# Mutating a minibinder against a clostridial L7Ae family protein

Target, a ribosomal L7Ae/L30e/S12e/Gadd45 family protein from Clostridia (possibly one domain of it): MNEETRTLLGFAAKSGNLVSGDNTCRAHLKSIKLVILSKDCSNETAGYFKKQFGNRCYQTGDRYELGIAIGKSPRTVIGIKDSQFARSIEKSMIGSMDEK

Starting minibinder, 94 residues: DDDDDDDVDALAAVVASTFSEAEVKLMLKLFKKNPKLMKSFKKSFTKQLKKKGYKASKGASYAELGAALAKMSDKQILAMLKLAKKRLKKLKKQ

A model of the two together, with the target as the first chain:
């Protein structure tokens, strides 16, 4: 997980623009614009959110990195609630992959 | 109008106590080229400040600071973030 993505997640958390946790995210599907999964989440969790969100679902880091980024205990699922935060976070992950 | 500088400074103190220096630097970069993101931050952080029911360190309540933030122009928000960044650097020197 790159530094820009980590910083954006902390920013989103502290400004009230995300929810986190597998059960919490499942309860708030309608409000979530982008899902971020840890690479170490279960196959069941990954399958569920990938089915619900398609190309708006990304995997990065592990549960400890995601938890630290948002100032909480380990997290396997993060849901971004705001479309502008979601775009910025998505760009930070795609831009890193596309840099040459 | 004559209270704008006081509100900007008080909000800068709140931002400096809430966000890291790295987060404030990134906000400045992103808000300059993405006014829609700045508007999203303004809306969401205003809600958070209004939920807090106790006074901020400068004598204004968090609810009053939330109302002030809601009225700030893009220029005022950027100025507030620059002040917050300066505050975070000053704290490291102490």
């Amino acid at each position: 997980m790159n530094e820009e993505t980590r910083t954006l997640l902390g920013f989103a958390a502290k400004s009230g623009n995300l929810v986190s946790g597998d059960n919490t995210c499942r309860a708030h599907l309608k409000s979530i614009k982008l899902v971020i999964l840890s690479k170490d989440c279960s196959n069941e969790t990954a399958g569920y959110f990938k089915k619900q969100f398609g190309n708006r679902c990304y995997q990065t880091g592990d549960r400890y990195e995601l938890g630290i980024a948002i100032g909480k205990s380990p997290r396997t699922v993060i849901g971004i609630k705001d479309s502008q935060f979601a775009r910025s976070i998505e760009k930070s992950m795609i831009g890193s992959m596309d840099e040459k | 109008d004559d209270d704008d500088d006081d509100d900007v400074d008080a909000l800068a103190a709140v931002v400096a106590s809430t966000f890291s220096e790295a987060e404030v630097k990134l906000m400045l970069k992103l808000f300059k080229k993405n006014p829609k993101l700045m508007k999203s931050f303004k809306k969401s952080f205003t809600k958070q400040l209004k939920k807090k029911g106790y006074k901020a360190s400068k004598g204004a309540s968090y609810a009053e600071l939330g109302a002030a933030l809601a009225k700030m122009s893009d220029k005022q928000i950027l100025a507030m973030l620059k002040l917050a960044k300066k505050r975070l650097k000053k704290l490291k020197k102490q």

The site on the target comprises helical residues T7, L8, G10, F11, A13, K14, S15, Q84, F85 and S88, together with loop residues G16, N17 and D82. The binder faces it mainly with helices 2 and 3.

Every structure here, and every gain, loss or lack of change, is computed rather than measured. Each round mutates the best design so far and is compared with it.

## Round 1: F19N, L30V, F45L

Q: Binder loop residue F19 rests against target F11 and K14, L30 meets target L8, and F45 grazes target K14 and S15. What follows from F19N, L30V and F45L?

A: Predicted binding is sharply reduced, and no reliable complex emerges. All three side chains shrink and two aromatic rings disappear, so lost hydrophobic surface is a plausible cause.

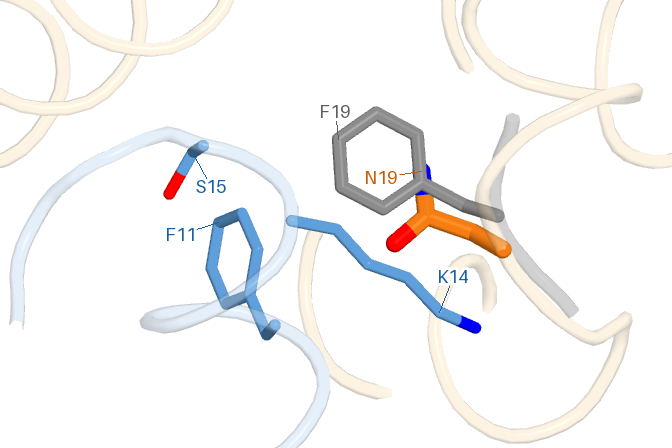
F19N, overlaid on the earlier design's pose near target F11, K14 and S15, with the old side chain gray, the new one orange and target residues blue. Dashes in these pictures mark polar contacts in a single prediction; the description keeps to bonds found in a majority of the models.

## Round 2: E23D, S40D, S44Y

Q: Binder E23 lies against target T7, G10, F11 and K14, forming a salt bridge with K14 and a hydrogen bond to the F11 backbone. Binder S40 hydrogen-bonds to target D82 and touches F85, while S44 bonds to target N17 and the S15 backbone. How do E23D, S40D and S44Y fare?

A: They are predicted to be strongly deleterious, leaving the binder's placement uncertain. Each is suspect: D23 has less reach, D40 puts negative charge beside target D82, and Y44 is bulky for a serine's place.

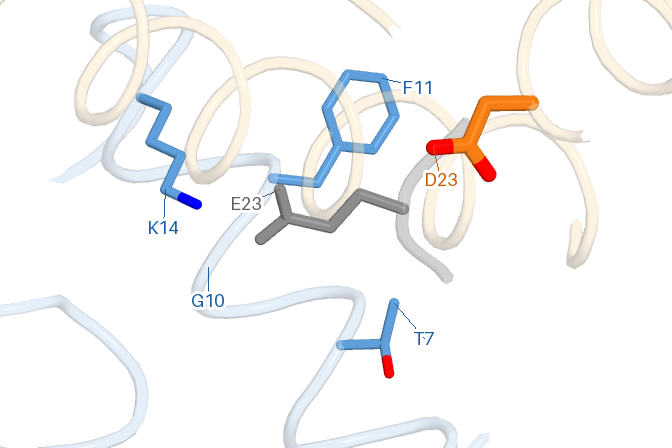
E23D, overlaid on the earlier pose, with target T7, G10, F11 and K14.

## Round 3: E23D, N34Q, K36V

Q: Binder E23 pairs with target K14, loop residue N34 brushes target Q84 and S88, and K36 leans on Q84. What happens with E23D, N34Q and K36V?

A: The variant underperforms badly in silico and has no dependable pose. E23D is shared with the previous round, hinting that glutamate's length matters, although the accompanying mutations could be responsible.

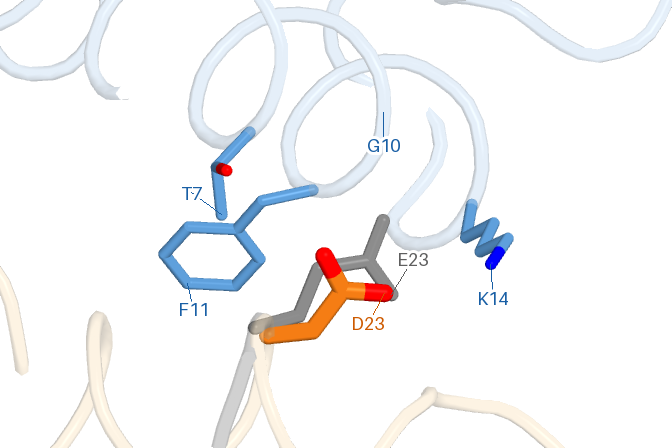
E23D beside target T7, G10, F11 and K14, superimposed on the earlier pose.

## Round 4: L26V, E64G, L69F

Q: Binder L26 contacts target E4, T7 and L8, whereas E64 and L69 in helix 4 have no lasting target contact. What is the effect of L26V, E64G and L69F?

A: The set is predicted to be harmful. V26 keeps T7 and L8 but loses E4, and the other two positions remain off the interface. The cost could lie within the binder, since glycine tends to weaken helices and phenylalanine needs extra room.

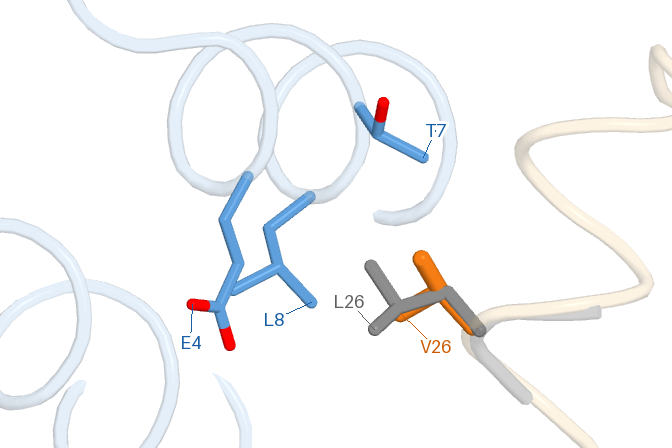
L26V with target E4, T7 and L8.

## Round 5: L11V

Q: Binder L11, in helix 1, makes no steady contact with the target. Does L11V matter?

A: Predicted binding is essentially unchanged, and the mutation is not kept. V11 also stays clear of the target, and the binder apparently tolerates a smaller hydrophobic residue here.

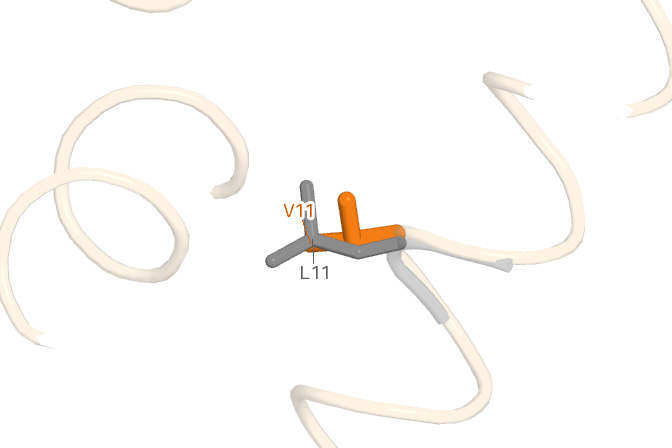
L11V, with no target residue near enough to draw.

## Round 6: M27F, F41Y, F45Y

Q: Binder M27 and F41 both press on target F11. F41 also meets target S15, and F45 skims K14 and S15. What do M27F, F41Y and F45Y do?

A: They are predicted to be very harmful, and the complex cannot be modelled with confidence. A rigid ring replacing flexible methionine, plus added hydroxyls, may crowd the surface around target F11 and S15.

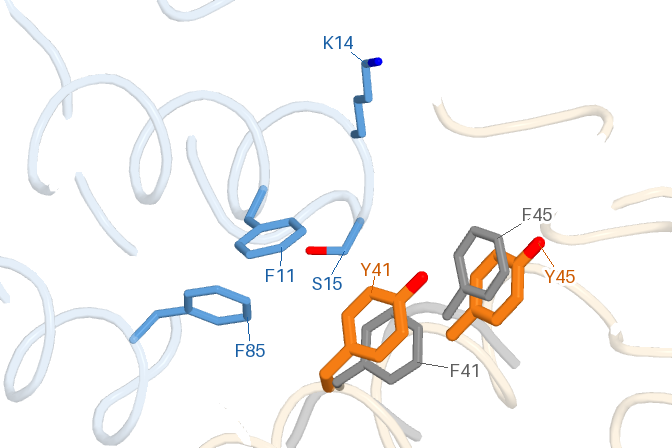
F41Y and F45Y with target F11, K14, S15 and F85.

## Round 7: A22N, L37N, F41W

Q: Binder A22 lightly touches target T7, L37 sits against target Q84 and F85, and F41 covers target F11 and S15. How does the design respond to A22N, L37N and F41W?

A: Predicted binding is greatly reduced, with no trustworthy pose. Asparagine is a poor substitute for leucine against an aromatic ring, and tryptophan may be too large at 41, but these effects cannot be separated.

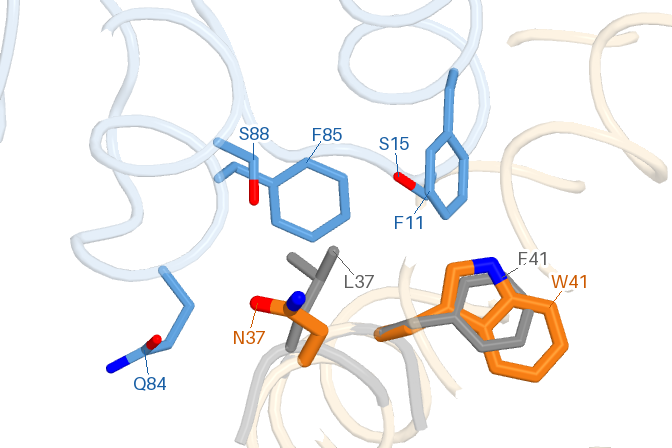
L37N and F41W, overlaid on the earlier pose, with target F11, S15, Q84, F85 and S88.

## Round 8: T18E, A22T, S40N

Q: Binder T18 and A22 graze target K14 and T7 respectively, and S40 bonds to target D82 while touching F85. What comes of T18E, A22T and S40N?

A: The combination is predicted to be strongly deleterious. E18 gains a backbone hydrogen bond with target K14, and T22 brushes target E3 and T7. N40 still bonds to D82 but packs against it instead of F85, while binder E23 loses its packing and hydrogen bond with target F11. The new polar contact probably cannot repay the lost contact with these aromatic residues.

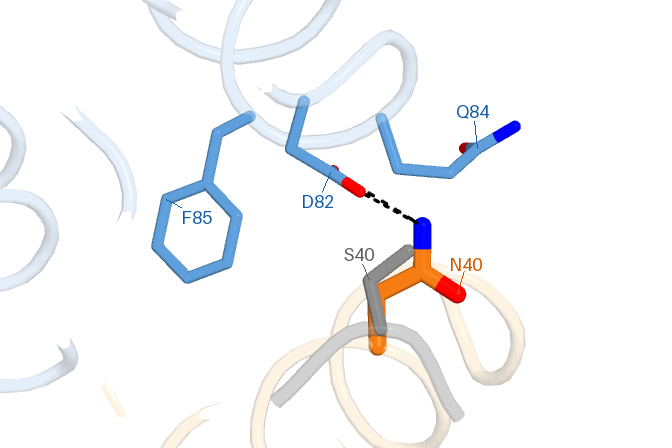
S40N with target D82, Q84 and F85.

## Round 9: L26W, L37H, F45L

Q: Binder L26 lies on target E4, T7 and L8, L37 on target Q84 and F85, and F45 just reaches target K14 and S15. What is expected of L26W, L37H and F45L?

A: This variant underperforms by a wide margin in silico, and its docking is unresolved. Tryptophan may overfill the space by target T7 and L8, and histidine brings polarity to a hydrophobic contact. F45L, shared with round 1, could also contribute.

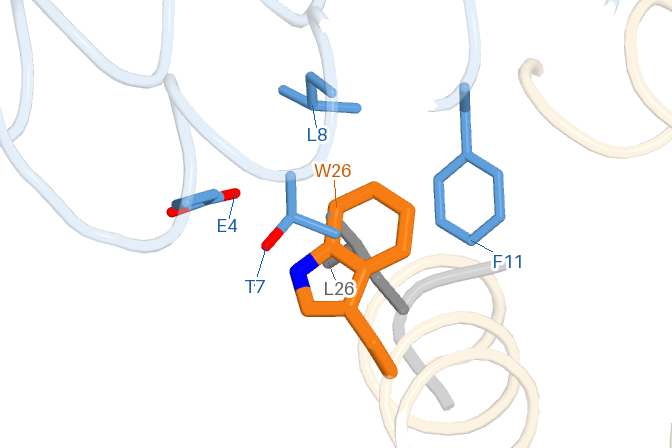
L26W with target E4, T7, L8 and F11.

## Round 10: F41I

Q: Binder F41, in helix 3, packs against target F11 and S15. What does F41I do alone?

A: It is predicted to be highly deleterious, with no convincing complex. Hydrophobicity alone seems insufficient here: branched isoleucine probably cannot reproduce the reach and flat face of a phenyl ring.

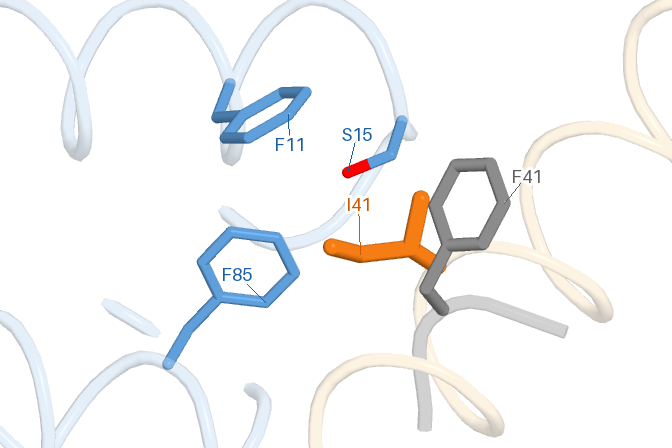
F41I with target F11, S15 and F85.

## Round 11: T18S, F19H, S40F

Q: Binder T18 barely reaches target K14, F19 rests on target F11 and K14, and S40 sits by target D82 and F85. How do T18S, F19H and S40F perform?

A: Predicted binding is severely reduced, and no pose is reliable. Phenylalanine at 40 cannot hydrogen-bond to D82 through its side chain and may clash, while histidine makes position 19 more polar. Either could account for the result.

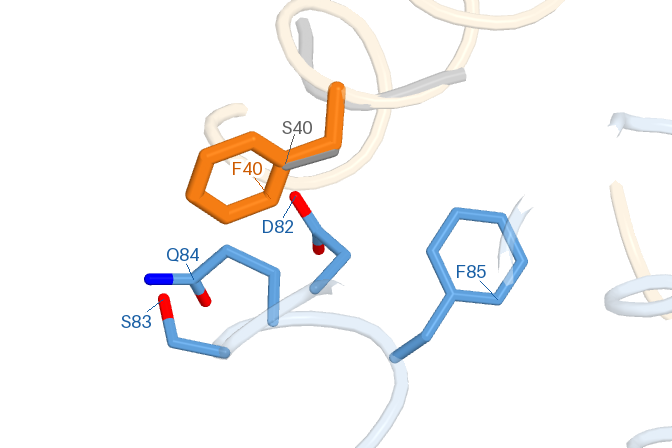
S40F, superimposed on the earlier pose, with target D82, S83, Q84 and F85.

## Round 12: F41M

Q: The ring of binder F41 contacts target F11 and S15. What happens with F41M, which substitutes a flexible hydrophobic chain?

A: The mutation is predicted to be very harmful. M41 touches target S15 and F85 but leaves F11. Binder F31 also loses F11, E23 loses its bond to that residue's backbone, and S40 loses target F85. Together with F41I, this suggests that the phenyl ring organizes the surrounding interface.

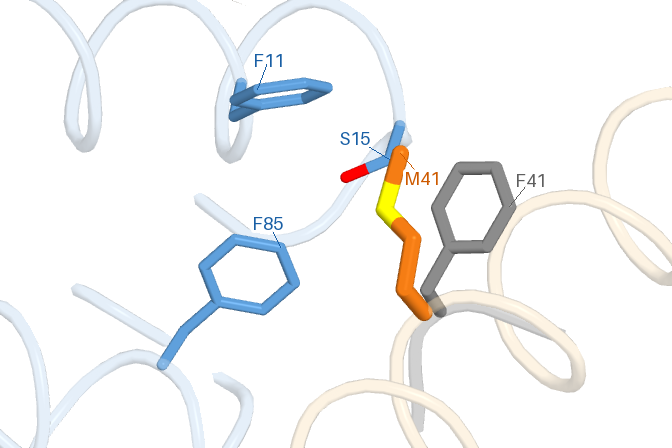
F41M with target F11, S15 and F85.

## Round 13: L81A

Q: Binder L81 sits in helix 5, without persistent target contact. What is the effect of L81A?

A: It is predicted to be beneficial, and the variant becomes the best design so far. A81 has no steady target contact either, so the contacts do not explain the gain. A change in the binder's own packing is one possibility.

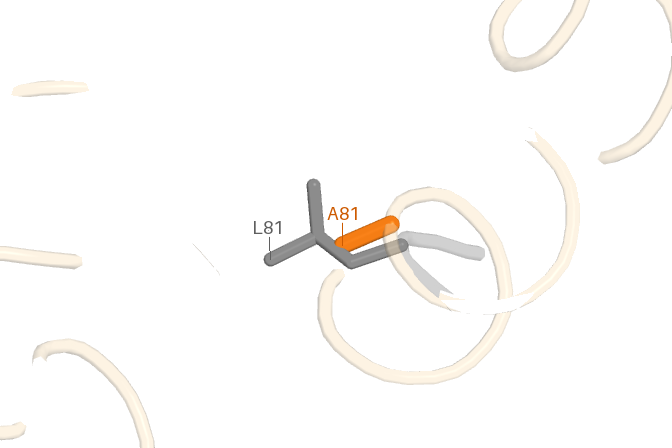
L81A, with no target residue close enough to show.

## Round 14: T18I, T46S, Q48K

Q: In the design carrying L81A, binder T18 grazes target K14, T46 has no steady target contact, and Q48 rests on target S15 and G16. What do T18I, T46S and Q48K bring?

A: They are predicted to be roughly neutral and are not carried forward. I18 packs on target K14 and forms a backbone hydrogen bond with it, while S46 stays off the interface. K48 bonds to the target backbone at A13 and K14, and binder F45 gains a backbone-to-backbone bond with target S15. Such bonds may merely replace bonds to water.

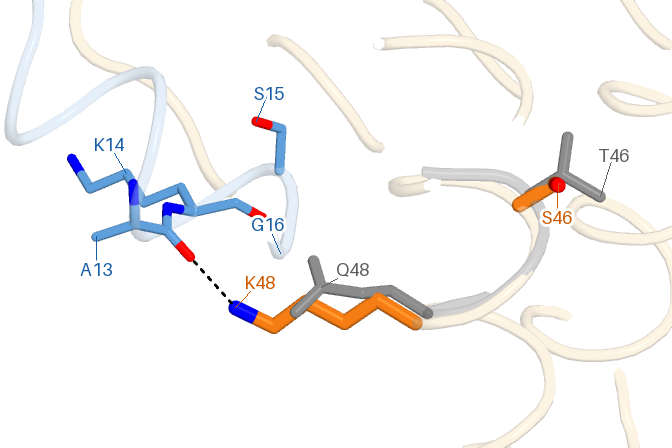
Q48K and T46S with target A13, K14, S15 and G16.

## Round 15: D1S, L26V, T46S

Q: Binder L26 now contacts target T7 and L8, while D1 and T46 have no lasting target contact. How do D1S, L26V and T46S fare?

A: The variant outperforms the best design so far in silico, and all three mutations are kept. V26 retains T7 and L8, S1 and S46 stay off the interface, and binder L37 gains contact with target F11. That added packing may help, but no single mutation can be credited. L26V also appeared in round 4's loss, so its companions or the L81A background seem to matter.

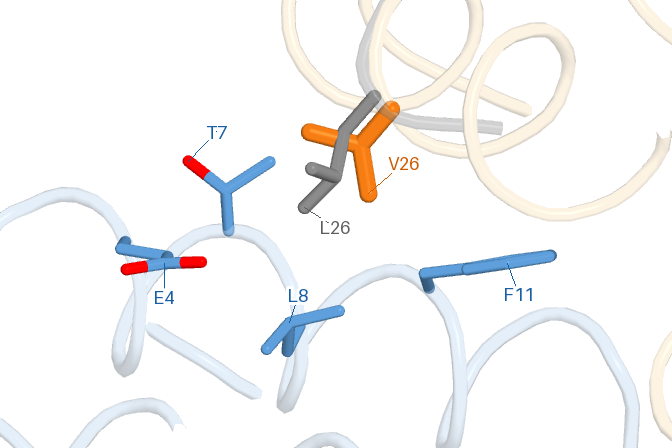
L26V with target E4, T7, L8 and F11.

## Round 16: D4S, K36A, K85L

Q: Binder K36 leans on target Q84, while binder D4 and K85 make no steady target contact. What follows from D4S, K36A and K85L?

A: Predicted binding is reduced, so the mutations are dropped. A36 still touches Q84 and the other two remain off the interface, but binder L37 loses target F11. This fits the idea that the L37 contact is useful, without showing which mutation disturbs it.

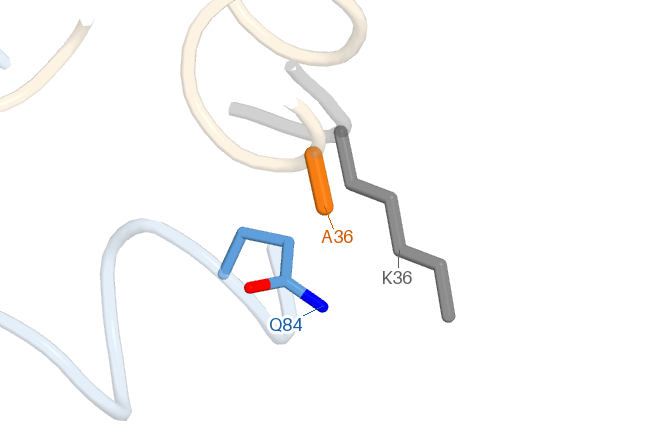
K36A with target Q84.

## The final design and what the target wants

The best design overall comes from round 15 and carries D1S, L26V, T46S and L81A. It outperforms the start in silico, and its predicted interface is confident.

Final sequence: SDDDDDDVDALAAVVASTFSEAEVKVMLKLFKKNPKLMKSFKKSFSKQLKKKGYKASKGASYAELGAALAKMSDKQILAMAKLAKKRLKKLKKQ

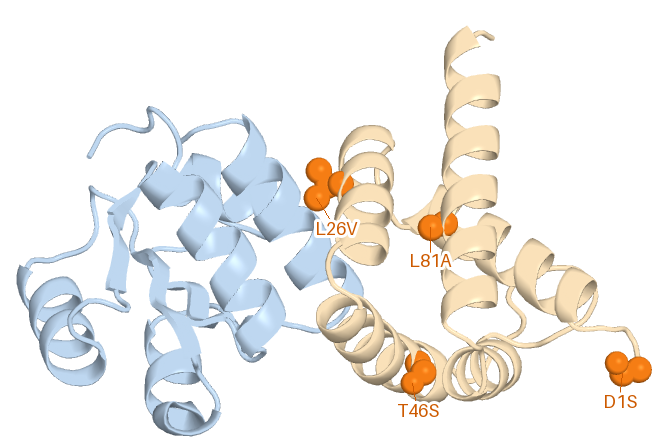
The final complex, with the target pale blue, the binder pale orange and side chains that differ from the start as orange spheres.

The predictions favor a hydrophobic cluster around target F11, supplied by binder F19, M27, L30, F31, L37 and F41. The clearest preference is phenylalanine at 41, where isoleucine and methionine each sharply reduce predicted binding. A modest aliphatic residue at 26 suits target T7 and L8.

Around that cluster, the models favor glutamate at 23 to pair with target K14, and small hydrogen-bonding serines at 40 and 44, facing target D82 and the S15/N17 region respectively. Binder N34 and K36 meet target Q84, F45 rests on target S15, and Q48 bonds to the target G16 backbone.

The predictions argue against polar residues at 19 and 37, larger ones at 26, 40 and 44, and shortening E23, though these cautions all rest on combined mutations. They favor preserving the packing on target F11 and F85 over adding peripheral hydrogen bonds, and L81A shows that a predicted gain can arise away from the interface.